The target is a bacterial NifU family protein.

Target sequence: MDTIEKIKTIINLIKPYIIADGGDLQFVDYLDGIVYIRMLGTCAGCPMRRITFNNTIKANIMDQVDEVKDVVLLTD

Starting antibody Fv, numbered sequentially along each chain: VH: EVQLLESGGGLVQPGGSLRLSCAASGFTFSLFAMSWVRQAPGKGLEWVSTISRKGKVKYDAESVKGRFTISRDNSKNTLYLQMNSLRAEDTAVYYCAKLIKVFVLGSELEEKFPWGQGTLVTVSS VL: QSALTQPRSVSGSPGQSVTISCTGTRSDVGSLGPVSWYQQHPGKAPKVIIYDVSKRPSGVPDRFSGSKSGNTASLTISGLQAEDEADYYCSAELGFIALFGGGTKVTVL

A model of the two together, with the target as the first chain:
């Protein structure tokens, strides 16, 4: 499994839980060891949940994909 | 078979330090994140800290942040918890555990979630 | 304070069914999905009975079942037996952070 395939697989495992909350999660790019993802929509009343999801997404990618140096959420 | 064995518990005064160890066997330790969970006498389970498979990511409960440090040595199949500035409320049985994770690549053994027997830490004057 | 609420105790007679609820005081239990259940006999380490909402590890009797609806997970013990008397904890696994319920004592009458 190549690097981008690993990243996309982890995102797809997490994505149904984000969709159930009224949001979405997109893989955008992988450059120089950095993963770029976008979160769309959201439950407007759940700021703590968003913080927890961000840490969960980054933690799972960085734990399981050794070559990844960082995960960046794009704000727009 | 799959085993986790904690050690290093004991009696310590408030403000003191202890280092807990957890020896793992029967599975490929370096493929899994590991956690410490504690249980105060007569109380429920409380998650303490988790470390990623290569130590790249660490999370601590707010109650121990800044005082406890989780670490691991994959060449020795051993998990550690350095506990500093101990308080009476840290008195508990401390368990080493492989907790459940569902966001995993590949074919991990989803049926094996070992816990150790625990080691008692008592913080008392 | 637990982020997951369980009843303090439930009881039943041998052969009956009991159900233990686990409700998130935040929406992350119902939204994040993966819930597990632990059984703990006195003086023993906790043991996983149910993981990923409804899956049983090898060696766990099929009279233990799990389910989830919204932000509430449930453990059901059917055909209650004396050895089922124990404390039961639910847990929500949020990647690297685990949340535990306060525990439920099951008494077999």
């Amino acid at each position: 499994m190549d690097t981008i395939e690993k990243i996309k697989t982890i995102i797809n495992l997490i994505k149904p839980y984000i969709i159930a909350d009224g949001g979405d999660l997109q893989f955008v790019d992988y450059l120089d060891g950095i993963v770029y993802i976008r979160m769309l929509g959201t439950c407007a009343g759940c700021p703590m949940r968003r913080i927890t999801f961000n840490n969960t997404i980054k933690a799972n990618i960085m734990d399981q994909v050794d070559e990844v140096k960082d995960v960046v959420l794009l704000t727009d | 078979e799959v085993q986790l064995l904690e050690s290093g518990g004991g009696l310590v005064q408030p403000g003191g330090s202890l280092r807990l160890s957890c020896a793992a066997s029967g599975f490929t330790f370096s493929l899994f994140a590991m956690s410490w969970v504690r249980q105060a006498p007569g109380k429920g389970l409380e998650w303490v800290s988790t470390i990623s498979r290569k130590g790249k990511v660490k999370y601590d409960a707010e109650s121990v942040k800044g005082r406890f440090t989780i670490s691991r040595d994959n060449s020795k199949n051993t998990l550690y918890l350095q506990m500093n500035s101990l308080r009476a409320e840290d008195t508990a049985v401390y368990y080493c555990a492989k907790l459940i994770k569902v966001f995993v690549l590949g074919s991990e053994l989803e049926e094996k979630f070992p816990w150790g027997q625990g080691t008692l830490v008592t913080v008392s004057s | 304070q637990s982020a997951l609420t369980q009843p303090r105790s439930v009881s039943g007679s041998p052969g009956q069914s009991v159900t233990i609820s686990c409700t998130g005081t935040r929406s992350d239990v119902g939204s994040l999905g993966p819930v597990s259940w632990y059984q703990q006999h006195p003086g023993k380490a906790p043991k996983v009975i149910i993981y990923d909402v409804s899956k049983r590890p090898s060696g766990v009797p099929d009279r233990f079942s799990g389910s989830k609806s919204g932000n509430t997970a449930s453990l059901t013990i059917s055909g209650l037996q004396a050895e089922d008397e124990a404390d039961y904890y639910c847990s929500a696994e949020l990647g690297f952070i685990a949340l535990f319920g306060g525990g439920t004592k099951v008494t077999v009458l």

All structures and binding outcomes here are computed predictions, not measurements.

## Variant 1

VH F103M with VL S27E and F96L is expected to reduce affinity. VH F103 lies against target L13, I14, Y17, T56 and N60, whereas methionine only grazes L13. VL F96 covers target A59, N60 and D63, and leucine keeps just A59. The lost aromatic packing probably outweighs the new contact between VL E27 and target C46. The starting design remains the running best.

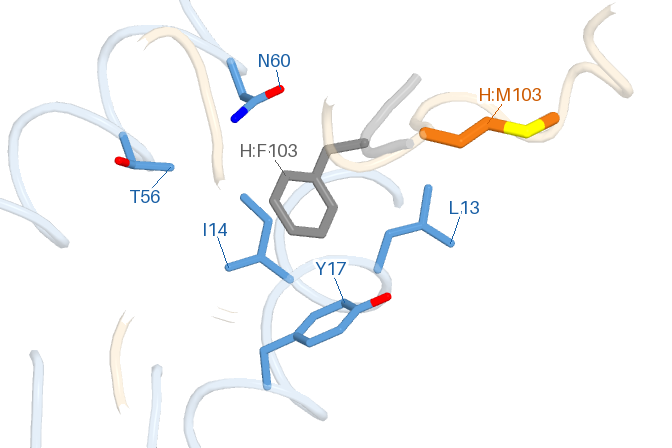
VH F103M near target L13, I14, Y17, T56 and N60, with the old side chain gray, the new orange and the target blue. Here and below, any dashes link polar atoms that lie close in one sampled model; a bond that most other predictions lack is treated as absent in the text.

## Variant 2

VH K56Y with VL S27V ranks worse. VH K56 donates hydrogen bonds to the target backbone at M62, D66 and V68, while tyrosine makes no lasting contact. A flexible, positive side chain seems to suit these carbonyls. VL position 27 stays off the target, although VL S31 loses its bond to target D21.

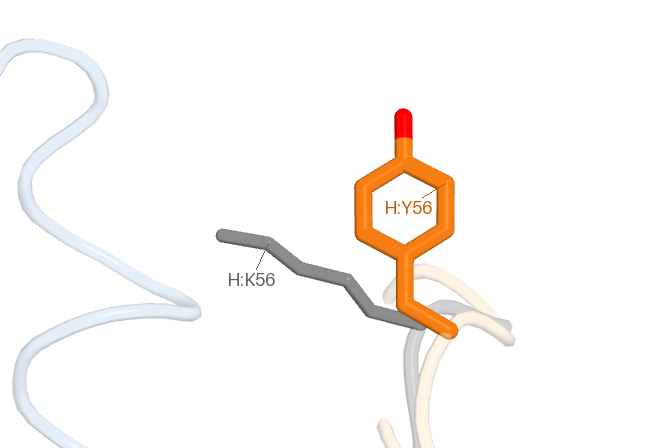
VH K56Y, with the old binder laid onto the new pose.

## Variant 3

The predicted effect of VH V104F with VL D52F is negative. The larger ring at VH 104 only brushes target L13 and Q64, as valine does, and VL 52 loses its faint contact with target Y17. Elsewhere, VH R53, K56 and Y59 each give up a contact, so the cost may be indirect.

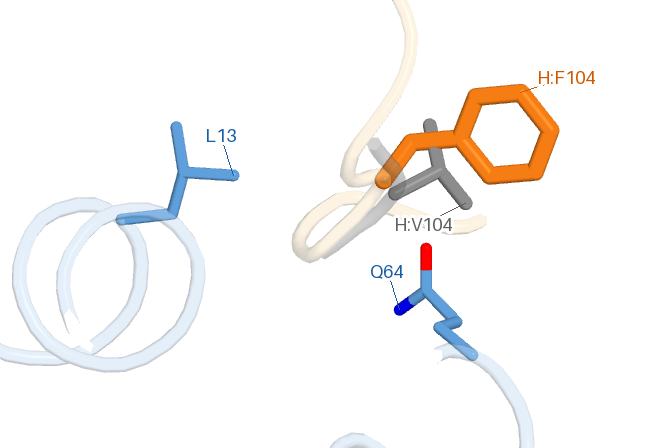
VH V104F beside target L13 and Q64.

## Variant 4

VH R53P with VL L94V scores below the running best. VH R53 holds target D63 through a salt bridge and hydrogen bonds. Proline has neither a charge nor a backbone NH, and hardly reaches it. That is a plausible cause, though VL 94 also loses a light touch on target T56.

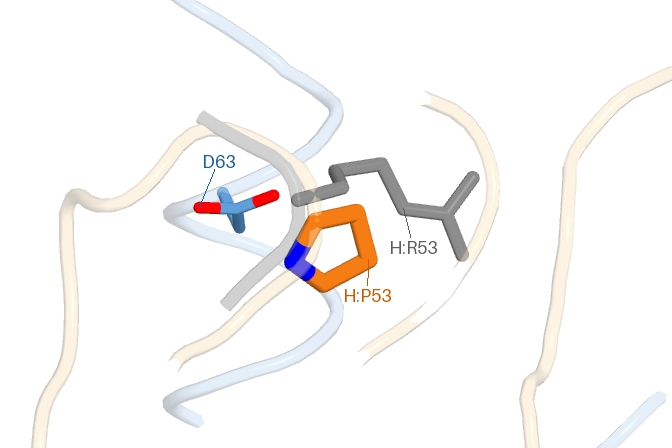
VH R53P beside target D63, with the old binder laid onto the new pose.

## Variant 5

With VH L105D and VL F96W, the design is far less likely to bind, by the model. Beforehand, VH L105 rests against target K6, T9, I10 and Q64, and VL F96 against target A59, N60 and D63. The variant cannot be placed reliably, so contacts cannot show whether the added charge, the larger ring or both are responsible.

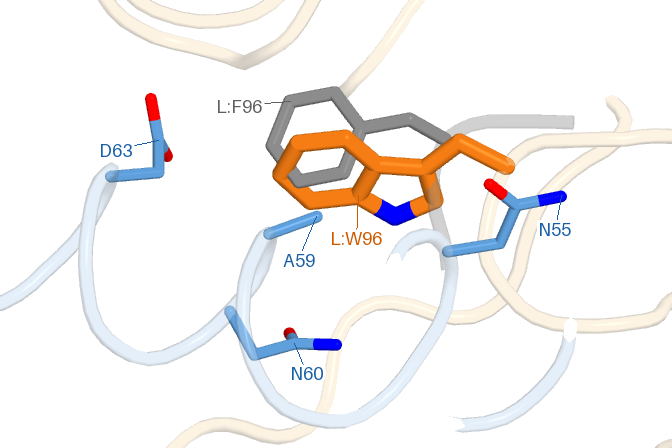
VL F96W with target N55, A59, N60 and D63.

## Variant 6

Combining VH K56G, K101F and V104G is expected to reduce affinity. Glycine at VH 56 has no side chain to reach the target backbone at M62, D66 and V68. The other two positions have only marginal contacts to lose, so the missing lysine is again the likeliest explanation.

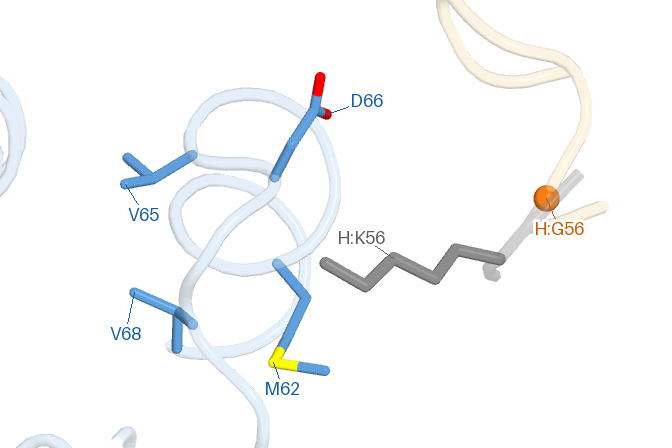
VH K56G with target M62, V65, D66 and V68.

## Variant 7

VH R53N and V104M with VL S31K rank worse. The short, neutral VH N53 forfeits the salt bridge and hydrogen bonds to target D63. VL K31 leans on target D21 without serine's hydrogen bond. VH M104 gains packing on target Q64, apparently too little to compensate.

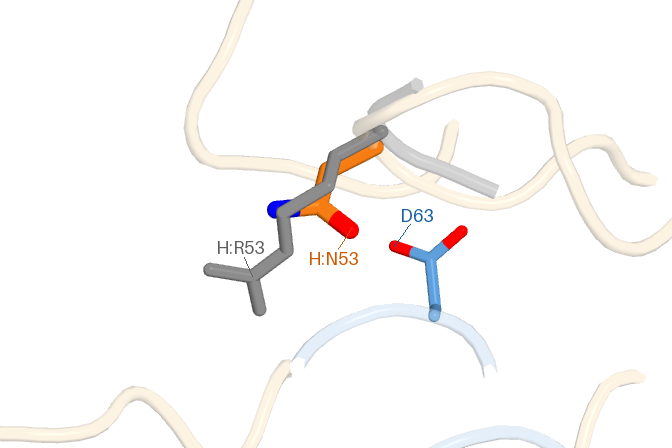
VH R53N beside target D63, with the old binder laid onto the new pose.

## Variant 8

VL G33V with G95Y scores below the running best. VL G95 skims target T56 and N60, whereas tyrosine packs against A59, N60 and D63 and hydrogen-bonds to D63. Meanwhile, VL 33 loses its slight contact with target Y17, and VH L105 its packing on target Q64. The contacts do not clearly explain the decline, but these loops may need glycine's flexibility.

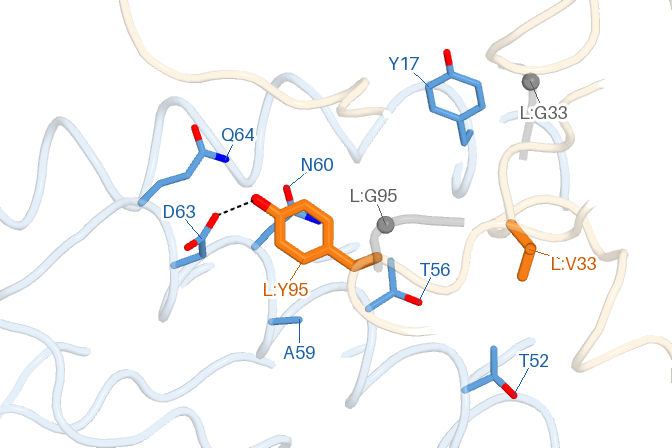
VL G95Y and G33V with target residues including Y17, A59, N60 and D63.

## Variant 9

VH L105P with VL G95I has a strongly negative predicted effect. The mutations replace the leucine lying against target K6, T9, I10 and Q64, and put a branched side chain where glycine sits near target T56 and N60. No dependable binding geometry emerges, so neither can be singled out. The starting design is still the running best.

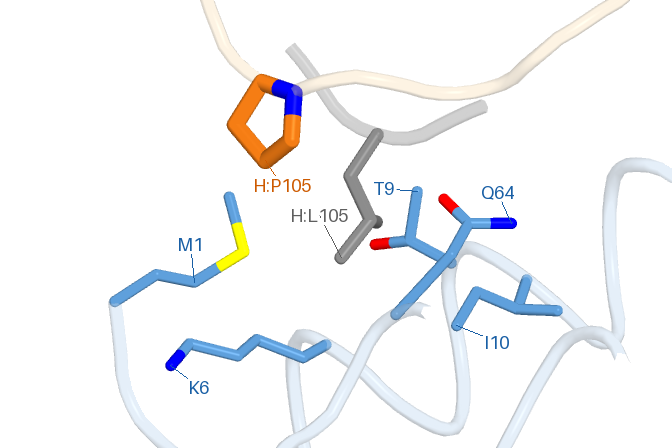
VH L105P with target K6, T9, I10 and Q64.

## Variant 10

VH K101N with VL I97V is expected to enhance affinity greatly. VH K101 only grazes target N60 and D63, but asparagine hydrogen-bonds to N60, suggesting that a short amide fits better here. VL V97 meets target N55, where isoleucine has no stable contact. VH V104 also settles against target Q64 as VH R53 loses its packing there. Either mutation may drive the gain, and both enter the new running best.

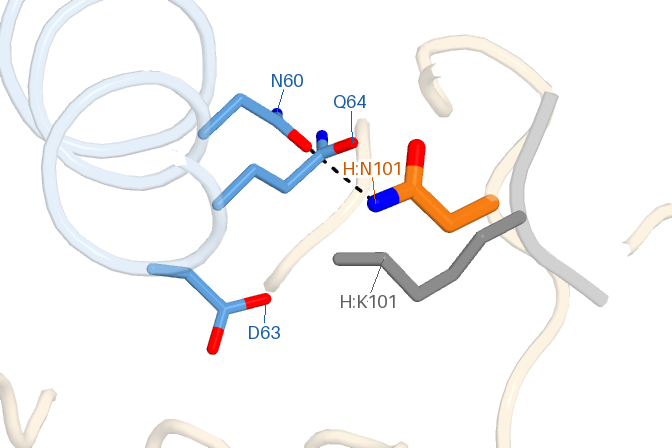
VH K101N with target N60, D63 and Q64.

## Variant 11

VH V104R and E110D with VL G33N score about level with the running best. Arginine at VH 104 lies against target Q64 as valine does, VH 110 stays off the target, and VL 33 loses a faint contact with target Y17. VH R53 trades its salt bridge with target D63 for one with D66, perhaps an even exchange. The mutations are not kept.

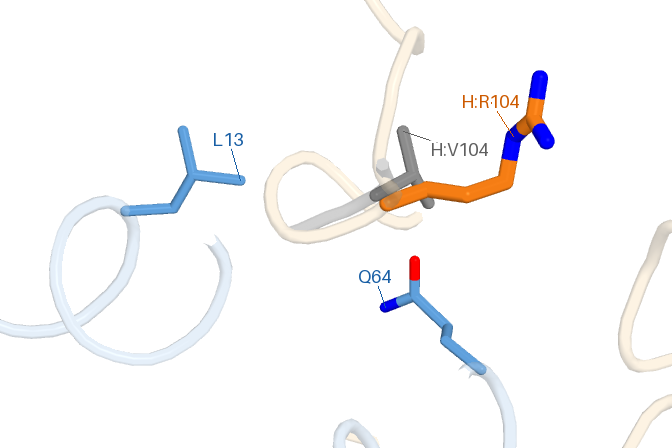
VH V104R beside target L13 and Q64.

## Variant 12

VH L31R, L105P and G106A leave predicted affinity essentially unchanged. VH 31 and 106 have no steady target contact before or after. VH P105 gives up leucine's packing and backbone hydrogen bond, merely brushing target T9, L13 and Q64. A new backbone bond between VL F96 and target N55 may compensate. Proline is thus tolerated here, suggesting that the drop in variant 9 depends on VL G95I or on the earlier background. The running best is unchanged.

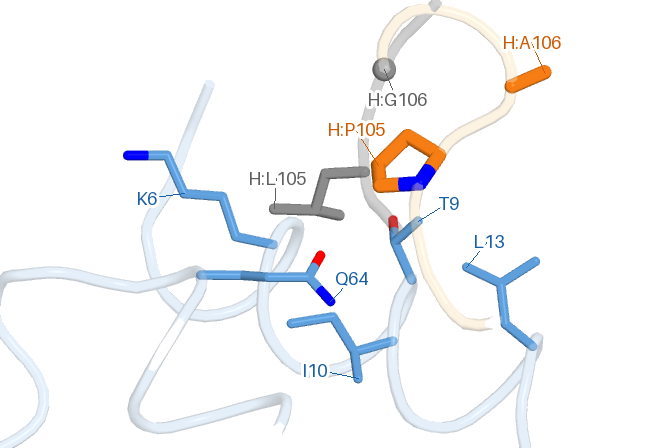
VH L105P and G106A with target K6, T9, I10, L13 and Q64.

## Variant 13

VH K56R and V57L with VL G33N rank better. VH R56 keeps the bonds to the target backbone at M62, V65 and V68, though not D66. VH L57 extends valine's packing on target M62 to A59, and VL N33 rests against target Y17, which glycine scarcely reaches. Fuller packing may explain the gain, although VL N33 makes no such contact in variant 11. All three mutations join the running best.

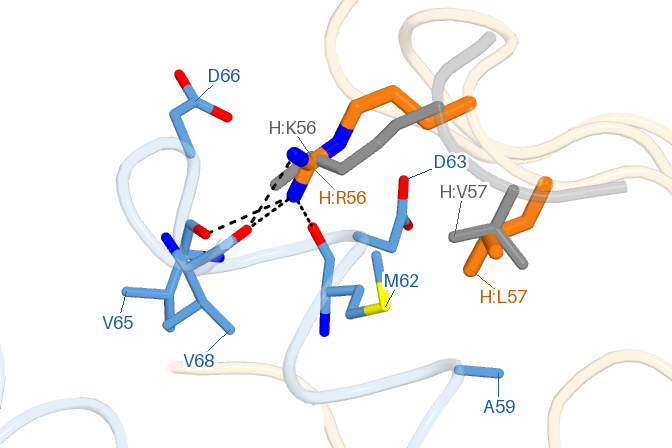
VH K56R and V57L with target A59, M62, D63, V65, D66 and V68.

## Variant 14

VH L57F with VL P34L scores far below the running best. VH F57 adds target D63 to its contacts with A59 and M62, but VH R53 and K54 lose packing on target D63 and D66, respectively. The ring may crowd its neighbours. VL L34 still meets target Y17, yet lacks proline's rigidity, which could also matter.

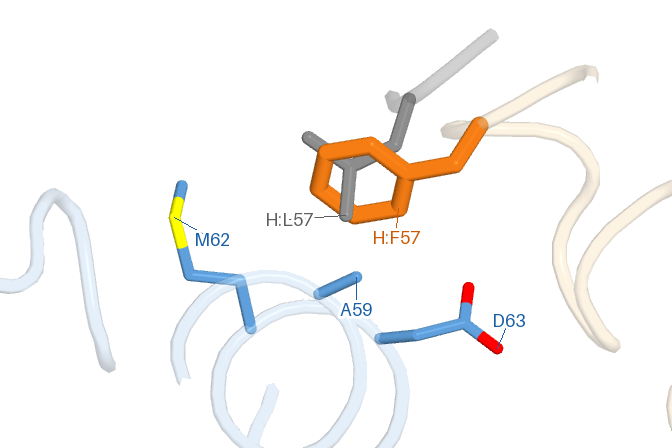
VH L57F with target A59, M62 and D63.

## Variant 15

VH N101S with VL P34S makes binding much less likely, by the model. Serine at VH 101 appears too short to keep the hydrogen bond to target N60, and VL S34 loses proline's packing against target Y17. New backbone bonds from VL G95 to target N55 and T56 do not rescue the variant, which is set aside.

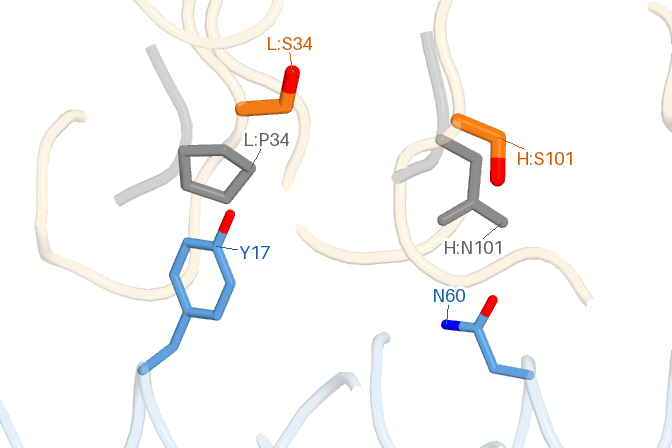
VH N101S and VL P34S with target N60 and Y17.

## What the target favors

The best design overall is variant 13, which ranks far better than the start and carries VH K56R, V57L and K101N with VL G33N and I97V.

Final sequence: VH: EVQLLESGGGLVQPGGSLRLSCAASGFTFSLFAMSWVRQAPGKGLEWVSTISRKGRLKYDAESVKGRFTISRDNSKNTLYLQMNSLRAEDTAVYYCAKLINVFVLGSELEEKFPWGQGTLVTVSS VL: QSALTQPRSVSGSPGQSVTISCTGTRSDVGSLNPVSWYQQHPGKAPKVIIYDVSKRPSGVPDRFSGSKSGNTASLTISGLQAEDEADYYCSAELGFVALFGGGTKVTVL

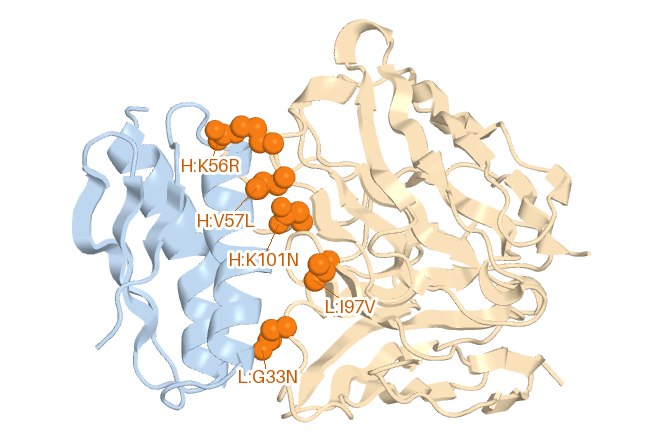
The final complex, with the target pale blue, the binder pale orange and side chains that differ from the start as orange spheres.

Because the mutations come in groups, preferences at single positions are inferences. The predictions favor positive side chains in CDR-H2: VH R53 for target D63, VH K54 for target D66, and arginine or lysine at VH 56 for the target backbone around M62 to V68. They also favor compact hydrogen-bonding groups, with VH N101 facing target N60 and VL S31 facing target D21.

For packing, they favor phenylalanine at VH 103 against target L13, I14 and Y17, and at VL 96 against target A59, N60 and D63. Modest aliphatic side chains suit VH 57, by target A59 and M62, and VL 97, by target N55, while VL N33 and P34 cover target Y17. VH L105 packs near target I10 but appears replaceable in at least one setting.

The predictions disfavor variants that remove the charge at VH 53 or 56, replace VL P34, or add bulky side chains at VL 95 or a ring at VH 57, even when the extra bulk makes new contacts.